Side-chain swaps in a minibinder for a MarR family regulator

Target, a MarR family transcriptional regulator from Eubacteriales: MAKKIFENRLTIDFMHSAAKAKKTYERIFHDIAKAEKLTQNEVDVLLCLWNNPGYDTASDIVNYRMISKSHVCKAVDSLTERGYLSGRQEAADRRKVHLKIEPPAEKVVRRLAVVQMQFISGLFDGVTEEEQALFEKILDKMGENMEGVYKKWCSN

Starting binder, 68 residues: SSERFREALLSILRELRRDGMSKEEIHELMEDFFDFFAFFNPHLRDIRIRARARRGFMGIVDDFLASQ

Predicted complex (target, then binder):
Amino acid sequence: MAKKIFENRLTIDFMHSAAKAKKTYERIFHDIAKAEKLTQNEVDVLLCLWNNPGYDTASDIVNYRMISKSHVCKAVDSLTERGYLSGRQEAADRRKVHLKIEPPAEKVVRRLAVVQMQFISGLFDGVTEEEQALFEKILDKMGENMEGVYKKWCSN
Amino acid sequence: SSERFREALLSILRELRRDGMSKEEIHELMEDFFDFFAFFNPHLRDIRIRARARRGFMGIVDDFLASQ
């Protein structure tokens, strides 16, 4: 079997599996989102804020989740209207609004976070700590290569 | 290296087209793959680095698909 052909097919199979896992991830929230009348974008905003205390602006959420700015703004407006989020403008830059999850949303967000953690834990079932550490190092090197593509593409 | 990564990605994209995947299917696959990959990637937890990496990755994808 040709090594070159085998390498591409293995990578393609991995990409399909990863994409399927991402779609499964979006579906694990379905029952909670339906019951609580939340869109997937609203779920993503809430989980982003819950899991990442230092990334609390709309710009941070756009960059972190790769959701369009208009979708993030719409989700934030909807969540704010429900009393699930509040915003505080930064005195030095009034374009920056720091978002906070309010008490009425905390129970729902905790349920979403539990489902998210169970999904992640299941993906790593049977994976040793040493294997996970190696996987993270490999992913880090791949991320550096992806960032390097951007630098070459934008810096010519 | 980033050049080797770009060449490998283009090789994969060509193979996906030969497999009969539509442009729309390839675009969705690559977006879903990047989002999953970035979720677990320690280097890409920094939002500025992630945004640059995504632009680099999807830029190659978008340019390839536009040329088809």

The site is mostly helical. The binder's first helix lies by target N8, R9 and I12. Its second covers a hydrophobic surface including target F14, M15, L123 and L139, with K22 and K23 at the edge. A loop and third helix reach target Y64, M146 and E147. All structures here are computed, and the outcomes come from scoring those models rather than from measurement.

Each candidate is built on, and compared with, the working design, the best so far. Swaps are always in the binder, and the residues they touch are the target's.

1. What do S1M and R6E do, given that S1 only grazes target N145 and R6 rests against W153? Prediction: The ranking is about the same. M1 finds no lasting partner, while E6 trades W153 for a salt bridge to target K152, with no evident net benefit.

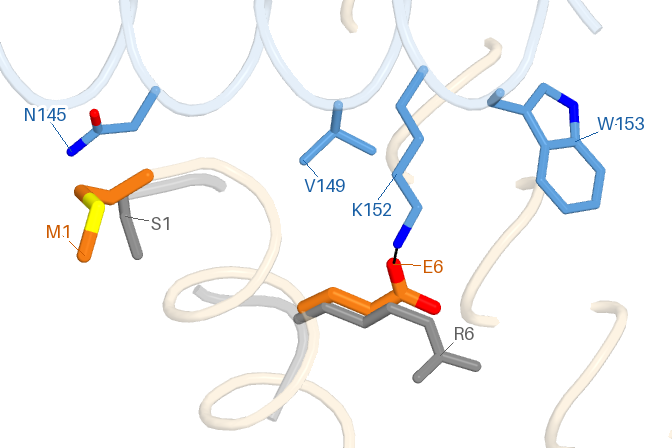
R6E and S1M near target N145, V149, K152 and W153, with old side chains gray, new ones orange and target residues blue. Each close-up shows one of several predicted models, with close polar atoms joined by dashes; the text goes by what most predictions agree on, which may be fewer bonds.

2. Binder I12 touches target T11, I12 and M15, and D19 pairs with R9. How do I12V and D19E fare? Prediction: Computed binding is essentially unchanged. The shorter valine gives up M15 but keeps its other partners, and glutamate preserves the salt bridge. Both retain the original chemistry, which probably explains the tolerance.

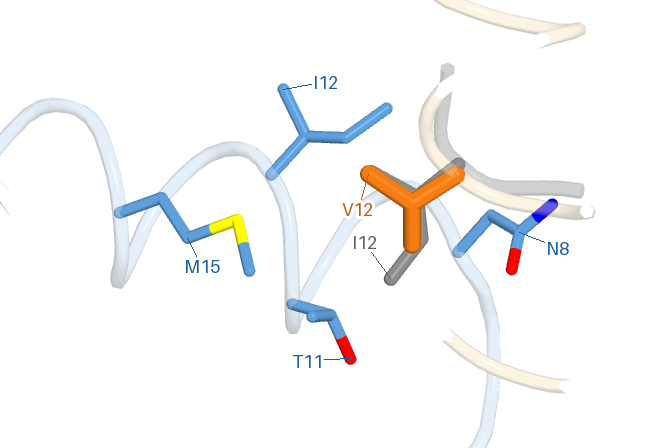
I12V beside target N8, T11, I12 and M15.

3. What follows from R6K and E28A, where R6 meets target W153 and E28 forms a salt bridge with K23? Prediction: The candidate is about level by the score. K6 hardly reaches W153 and A28 has no stable contact, suggesting that neither original interaction carries much weight.

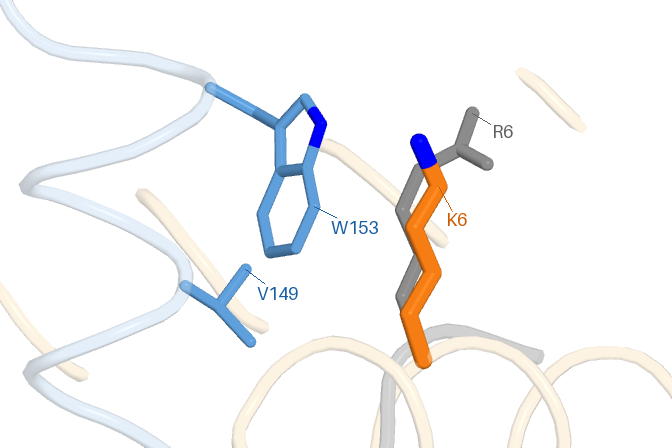
R6K with target V149 and W153.

4. E15 hydrogen-bonds to target N8, pairs with R9 and touches I12, while L44 lies against G143. What happens with E15F and L44Q? Prediction: This candidate ranks lower. F15 keeps only target I12, Q44 skims G143 and M146, and binder D19 also loses its bridge to R9. Stripping the acidic partners from R9 is a plausible cause, though the glutamine may contribute.

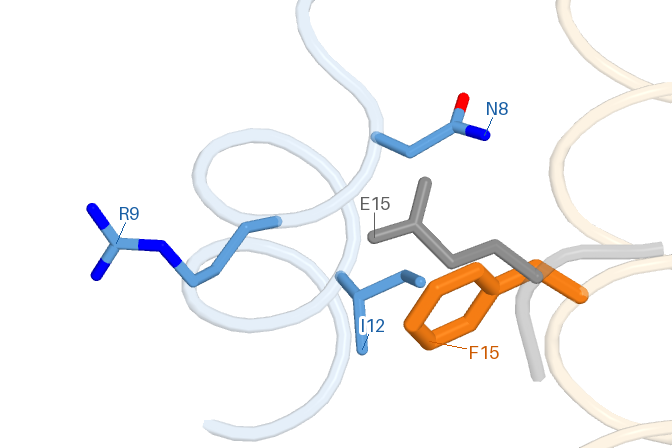
E15F facing target N8, R9 and I12.

5. How do H43N and I47V compare, when H43 hydrogen-bonds to target D140 and E147 and touches G143 and E144, and I47 sits against Y55, N63 and Y64? Prediction: There is little difference in rank. N43 retains just a hydrogen bond to D140, while V47 keeps the isoleucine's partners and adds D60. Both positions seem to accept smaller side chains.

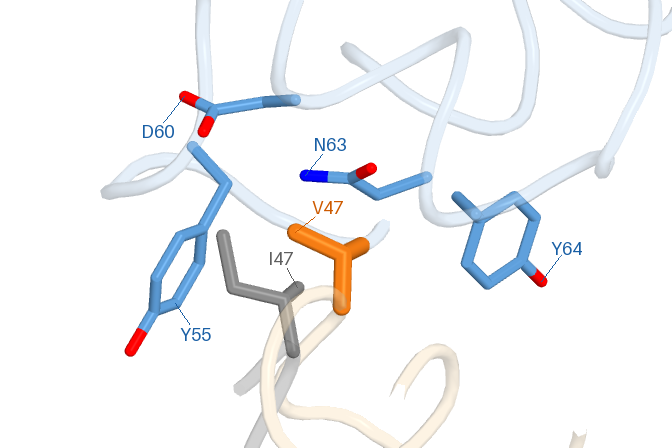
I47V among target Y55, D60, N63 and Y64.

6. In the third helix, I47 meets target Y55, N63 and Y64, and R54 meets M66. What comes of I47P and R54Y? Prediction: The candidate is superior by the score and becomes the working design, carrying both swaps forward. P47 adds target D60, Y54 stays on M66, and binder F40 and D46 gain F135 and Y55, respectively. Proline may steady the start of the helix, and an aromatic ring suits methionine, but their effects cannot be separated.

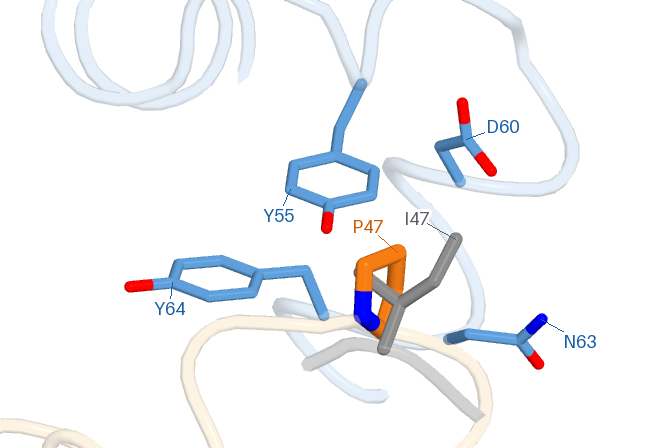
I47P among target Y55, D60, N63 and Y64.

7. F33 lies against target F14 and M15, and R45 brushes N51, N52, Y55 and Y64. What is the effect of F33M and R45K? Prediction: Modelled binding is reduced. Both new residues keep the same partners, although binder H43 loses its backbone hydrogen bond to D140. The contacts explain little, but flexible methionine may fill this hydrophobic spot less well than a flat ring.

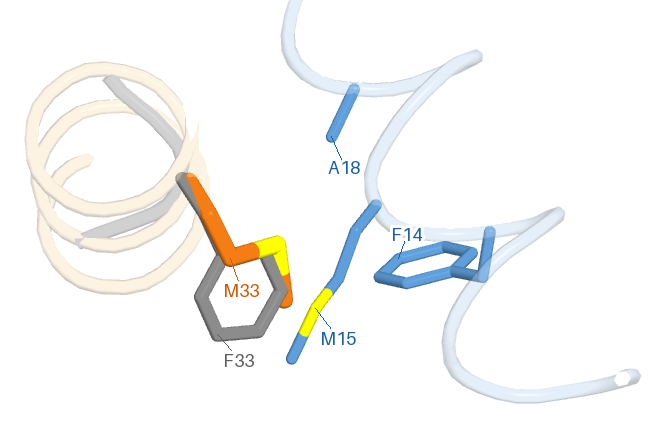
F33M near target F14, M15 and A18.

8. With F5 touching target N145 and M146, and A51 touching N63, what do F5M and A51I bring? Prediction: The rank hardly moves. Both keep their partners, with M5 also reaching M142 and I51 reaching M66. Extra hydrophobic contact does not necessarily raise the ranking.

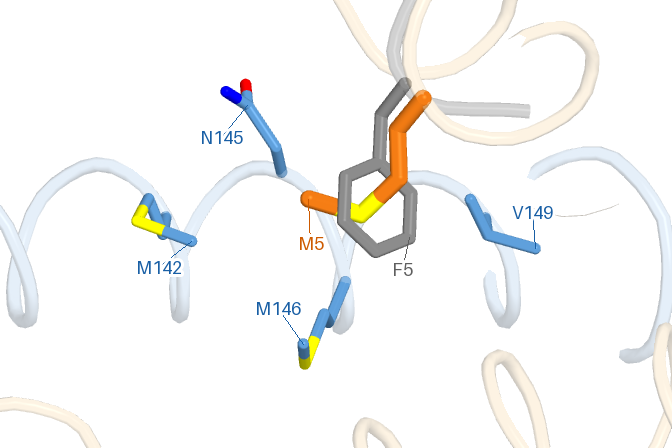
F5M with target M142, N145, M146 and V149.

9. How does the design respond to F57Y and I60A, where F57 contacts target M146 and I60 contacts V149? Prediction: It comes out roughly even. Y57 stays on M146, A60 falls out of steady contact, and binder I12 loses M15. The hydroxyl appears to be accommodated, and the V149 contact looks dispensable.

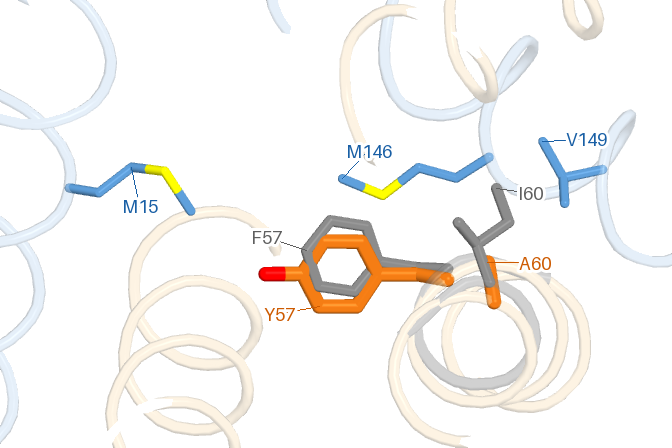
F57Y and I60A near target M15, M146 and V149.

10. F40 nestles among target I120, L123, F124 and F135, while H43 hydrogen-bonds to D140 and E147. What results from F40Y and H43F? Prediction: The candidate ranks far lower. Y40 keeps its neighbors, and F43 touches D140, G143 and E144 without hydrogen bonding. Binder I49 loses E147, and R50 loses its bond to the Y64 backbone. A hydroxyl in a greasy pocket and a nonpolar ring among acids are both plausible costs, and either could dominate.

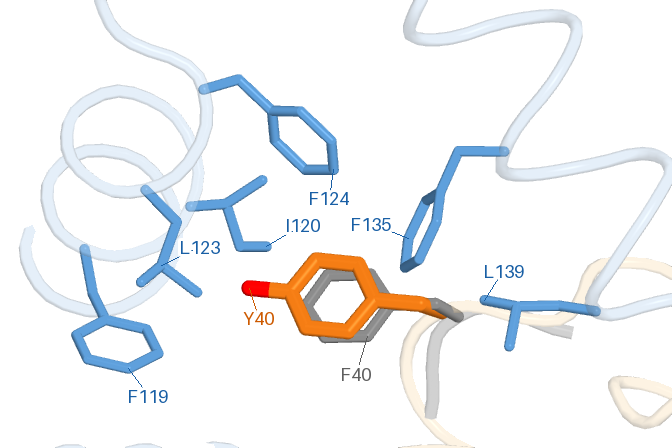
F40Y amid target F119, I120, L123, F124, F135 and L139.

11. What about A53G and G56A, given that A53 touches target M146 and G56 only skims M146, V149 and Y150? Prediction: Expected binding is about unchanged. G53 nearly lets go of M146, A56 settles against V149 and Y150, and binder H43 loses its hydrogen bonds to D140 and E147. Gains and losses may cancel, and those histidine bonds do not look essential.

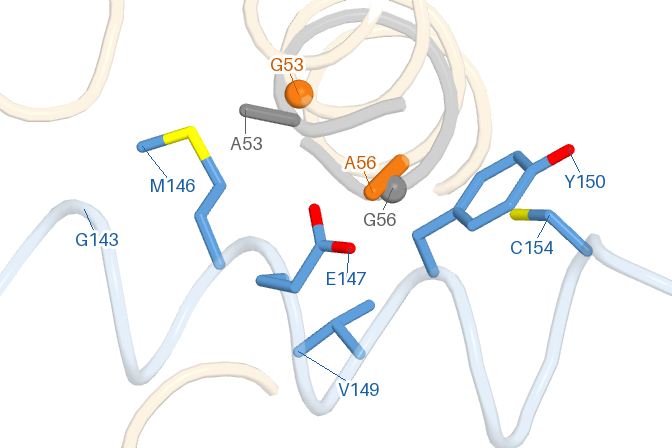
A53G and G56A beside target M146, E147, V149 and Y150.

12. D32 forms salt bridges with target K22 and K23, and F37 contacts L139, M142, G143 and M146. Where do D32Y and F37V leave the design? Prediction: It ranks much as before. Y32 lies along the lysines and hydrogen-bonds to E26. V37 keeps only L139, while binder F36 gains F14 and F135. These new contacts may offset the lost bridges and bulk.

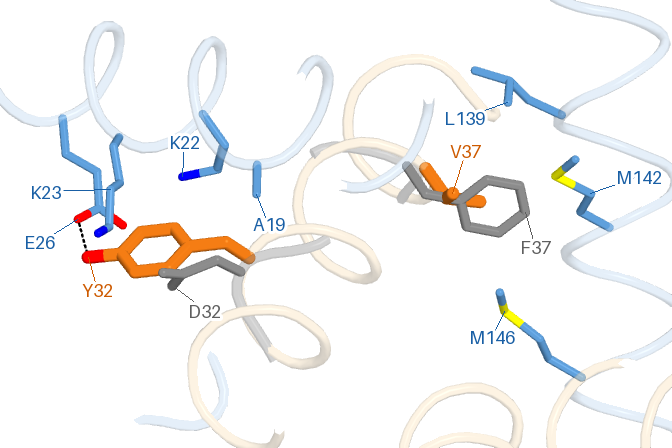
D32Y and F37V with target K22, K23, E26, L139, M142 and M146.

13. What do F5L and I12T do, where F5 meets target N145 and M146, and binder I12 meets target T11, I12 and M15? Prediction: The result is inferior by the score. L5 keeps its partners, but T12 holds only M15, and binder S11 loses its hydrogen bond to N8. Since similarly sized valine is tolerated in candidate 2, threonine's polarity is a reasonable suspect, though F5L is not cleared.

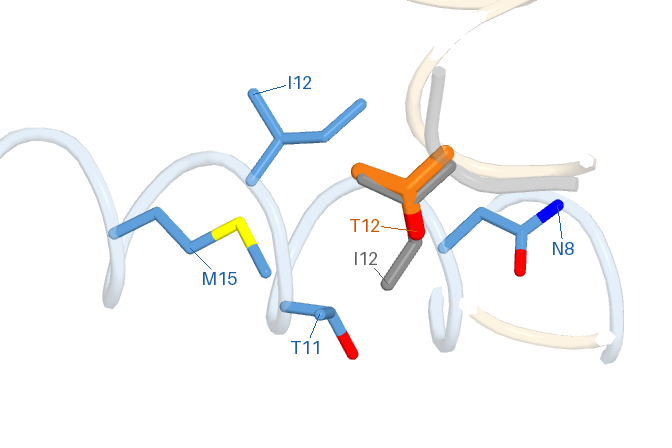
I12T beside target N8, T11, I12 and M15.

14. F37 touches target L139, M142, G143 and M146, while R52 pairs with E147 and rests on Y150. How do F37I and R52E perform? Prediction: The ranking stays about level. I37 keeps L139 and M146, and binder F33 and F36 gain M142 and F14, respectively. E52 puts a negative charge near E147, so repulsion could be masking a packing benefit.

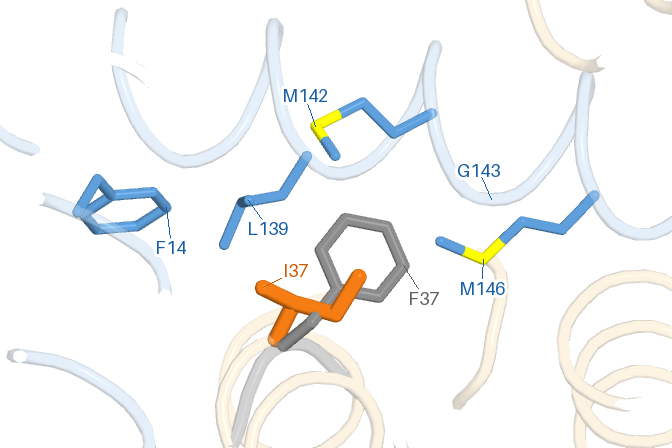
F37I near target F14, L139, M142, G143 and M146.

15. What happens when R6M, at the residue resting on target W153, accompanies F37I, at the ring against L139, M142, G143 and M146? Prediction: Computed binding is improved, and both swaps enter the working design. M6 has no lasting target contact. I37 again keeps L139 and M146, with binder F33 reaching M142 and F36 reaching F14. The smaller side chain may let these rings settle in, this time with R52 intact, but a contribution from R6M remains possible.

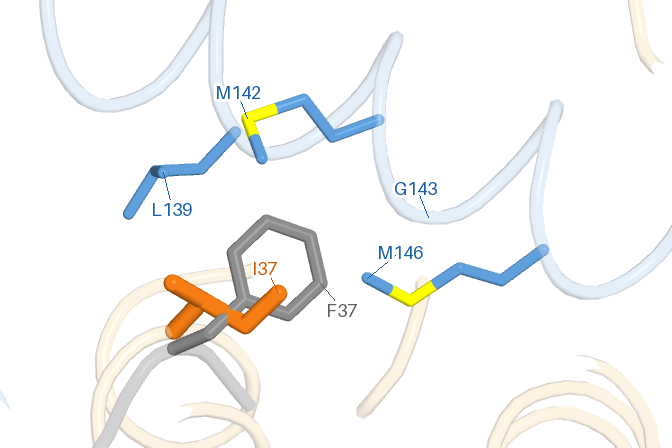
F37I with target L139, M142, G143 and M146.

16. S2 now touches target G148 and V149 and hydrogen-bonds to K152, while H43 touches E144 and bonds to E147. What do S2A and H43R change? Prediction: The score shows no clear difference. A2 loses the hydrogen bond, R43 forms salt bridges with D140 and E144, and binder L44 loses G143. Arginine suits this acidic patch, yet the pair brings no net gain.

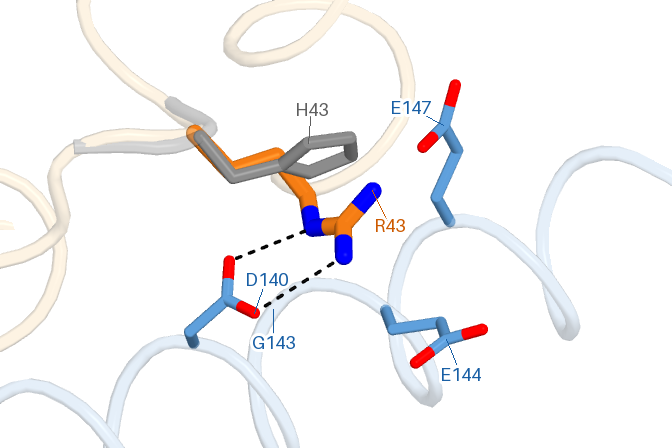
H43R facing target D140, G143, E144 and E147.

17. Binder I12 contacts target T11, I12 and M15, and F33 now spans F14, M15, A18 and M142. How do I12V and F33I turn out? Prediction: The candidate is far inferior by the score. V12 loses T11, and I33 retains only M15. Because I12V is tolerated in candidate 2, the missing ring is the likelier cause, as branched isoleucine probably cannot cover the same surface.

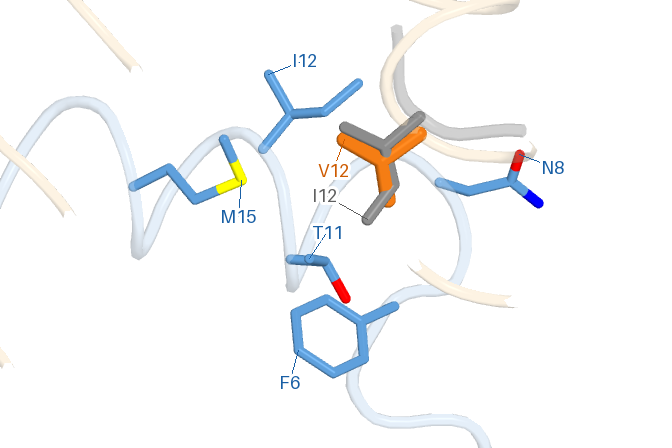
I12V near target F6, N8, T11, I12 and M15.

18. What is the outcome of D19E and M21Y, where D19 pairs with target R9 and M21, in a loop, leans on H16? Prediction: The candidate ranks lower. E19 keeps the salt bridge, and Y21 stays against H16 and adds a hydrogen bond to it, so the contacts do not explain the drop. The earlier tolerance of D19E points tentatively to the bulkier tyrosine.

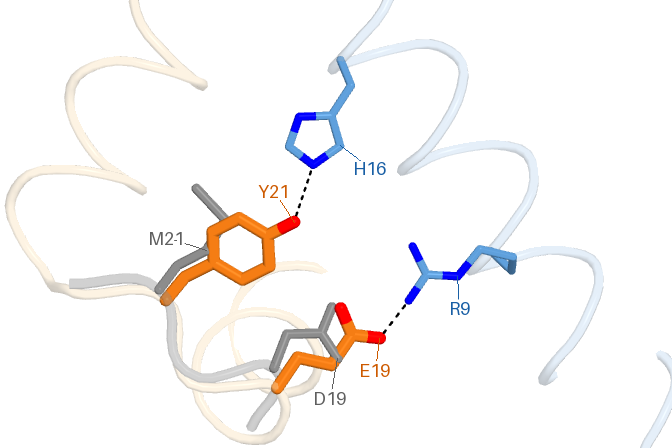
D19E and M21Y with target R9 and H16.

19. D19 bridges to target R9, and F33 sits among F14, M15, A18 and M142. What follows from D19L and F33R? Prediction: Modelled binding is greatly reduced. The binder cannot be placed reliably, so no new contacts can be described. Putting a charge into the hydrophobic center is a likely cause, and removing an acid beside R9 may add to it.

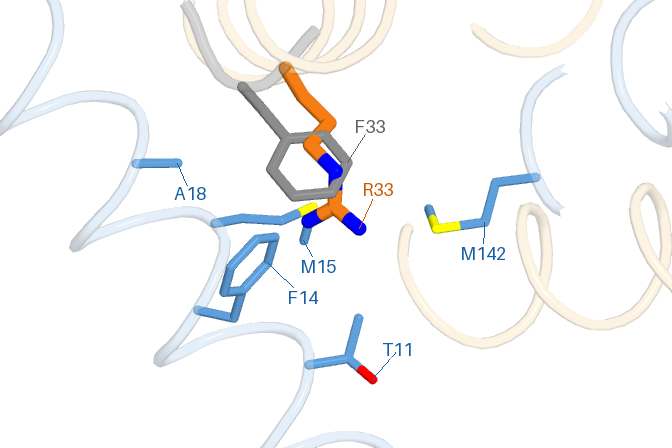
F33R with target T11, F14, M15, A18 and M142.

The best design overall is candidate 15, which carries R6M, F37I, I47P and R54Y. It ranks far higher than the starting binder, and its interface is predicted with confidence.

Final binder: SSERFMEALLSILRELRRDGMSKEEIHELMEDFFDFIAFFNPHLRDPRIRARAYRGFMGIVDDFLASQ

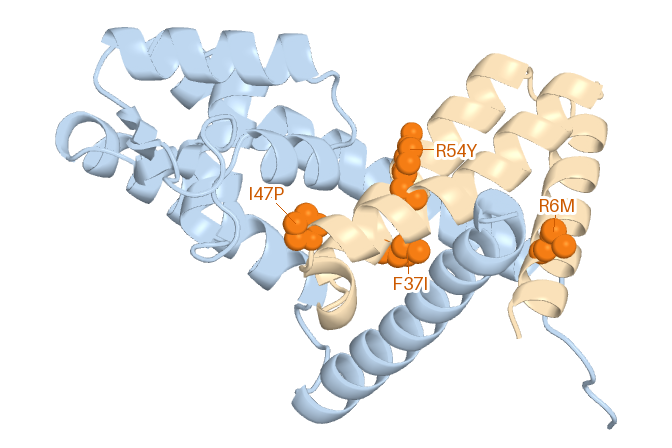
The whole final complex, with the target pale blue, the binder pale orange and side chains that differ from the start as orange spheres.

For this target, the predictions favor a hydrophobic second helix. Binder F33 covers target F14, M15, A18 and M142, and every candidate replacing it ranks lower, though always with another swap present. Binder F36 adds a neighboring ring, and F40 fills the pocket of target I120, L123, F124 and F135. Position 37 can be smaller, with isoleucine in the best design.

Around that core, the models favor a nonpolar residue at binder position 12, methionine at 21, and acids at 15 and 19 facing target R9. Position 43 accepts histidine, asparagine or arginine beside the target's acidic patch. In the third helix, proline at 47 and tyrosine at 54 are favored as a pair, meeting target Y55, Y64 and M66.

The predictions argue against losing the ring at binder position 33, adding hydroxyls at 12 or 40, and putting nonpolar side chains at 15, 19 or 43, although each warning rests on paired swaps. Extra contacts or salt bridges around the rim are not, by themselves, a reason to expect tighter binding.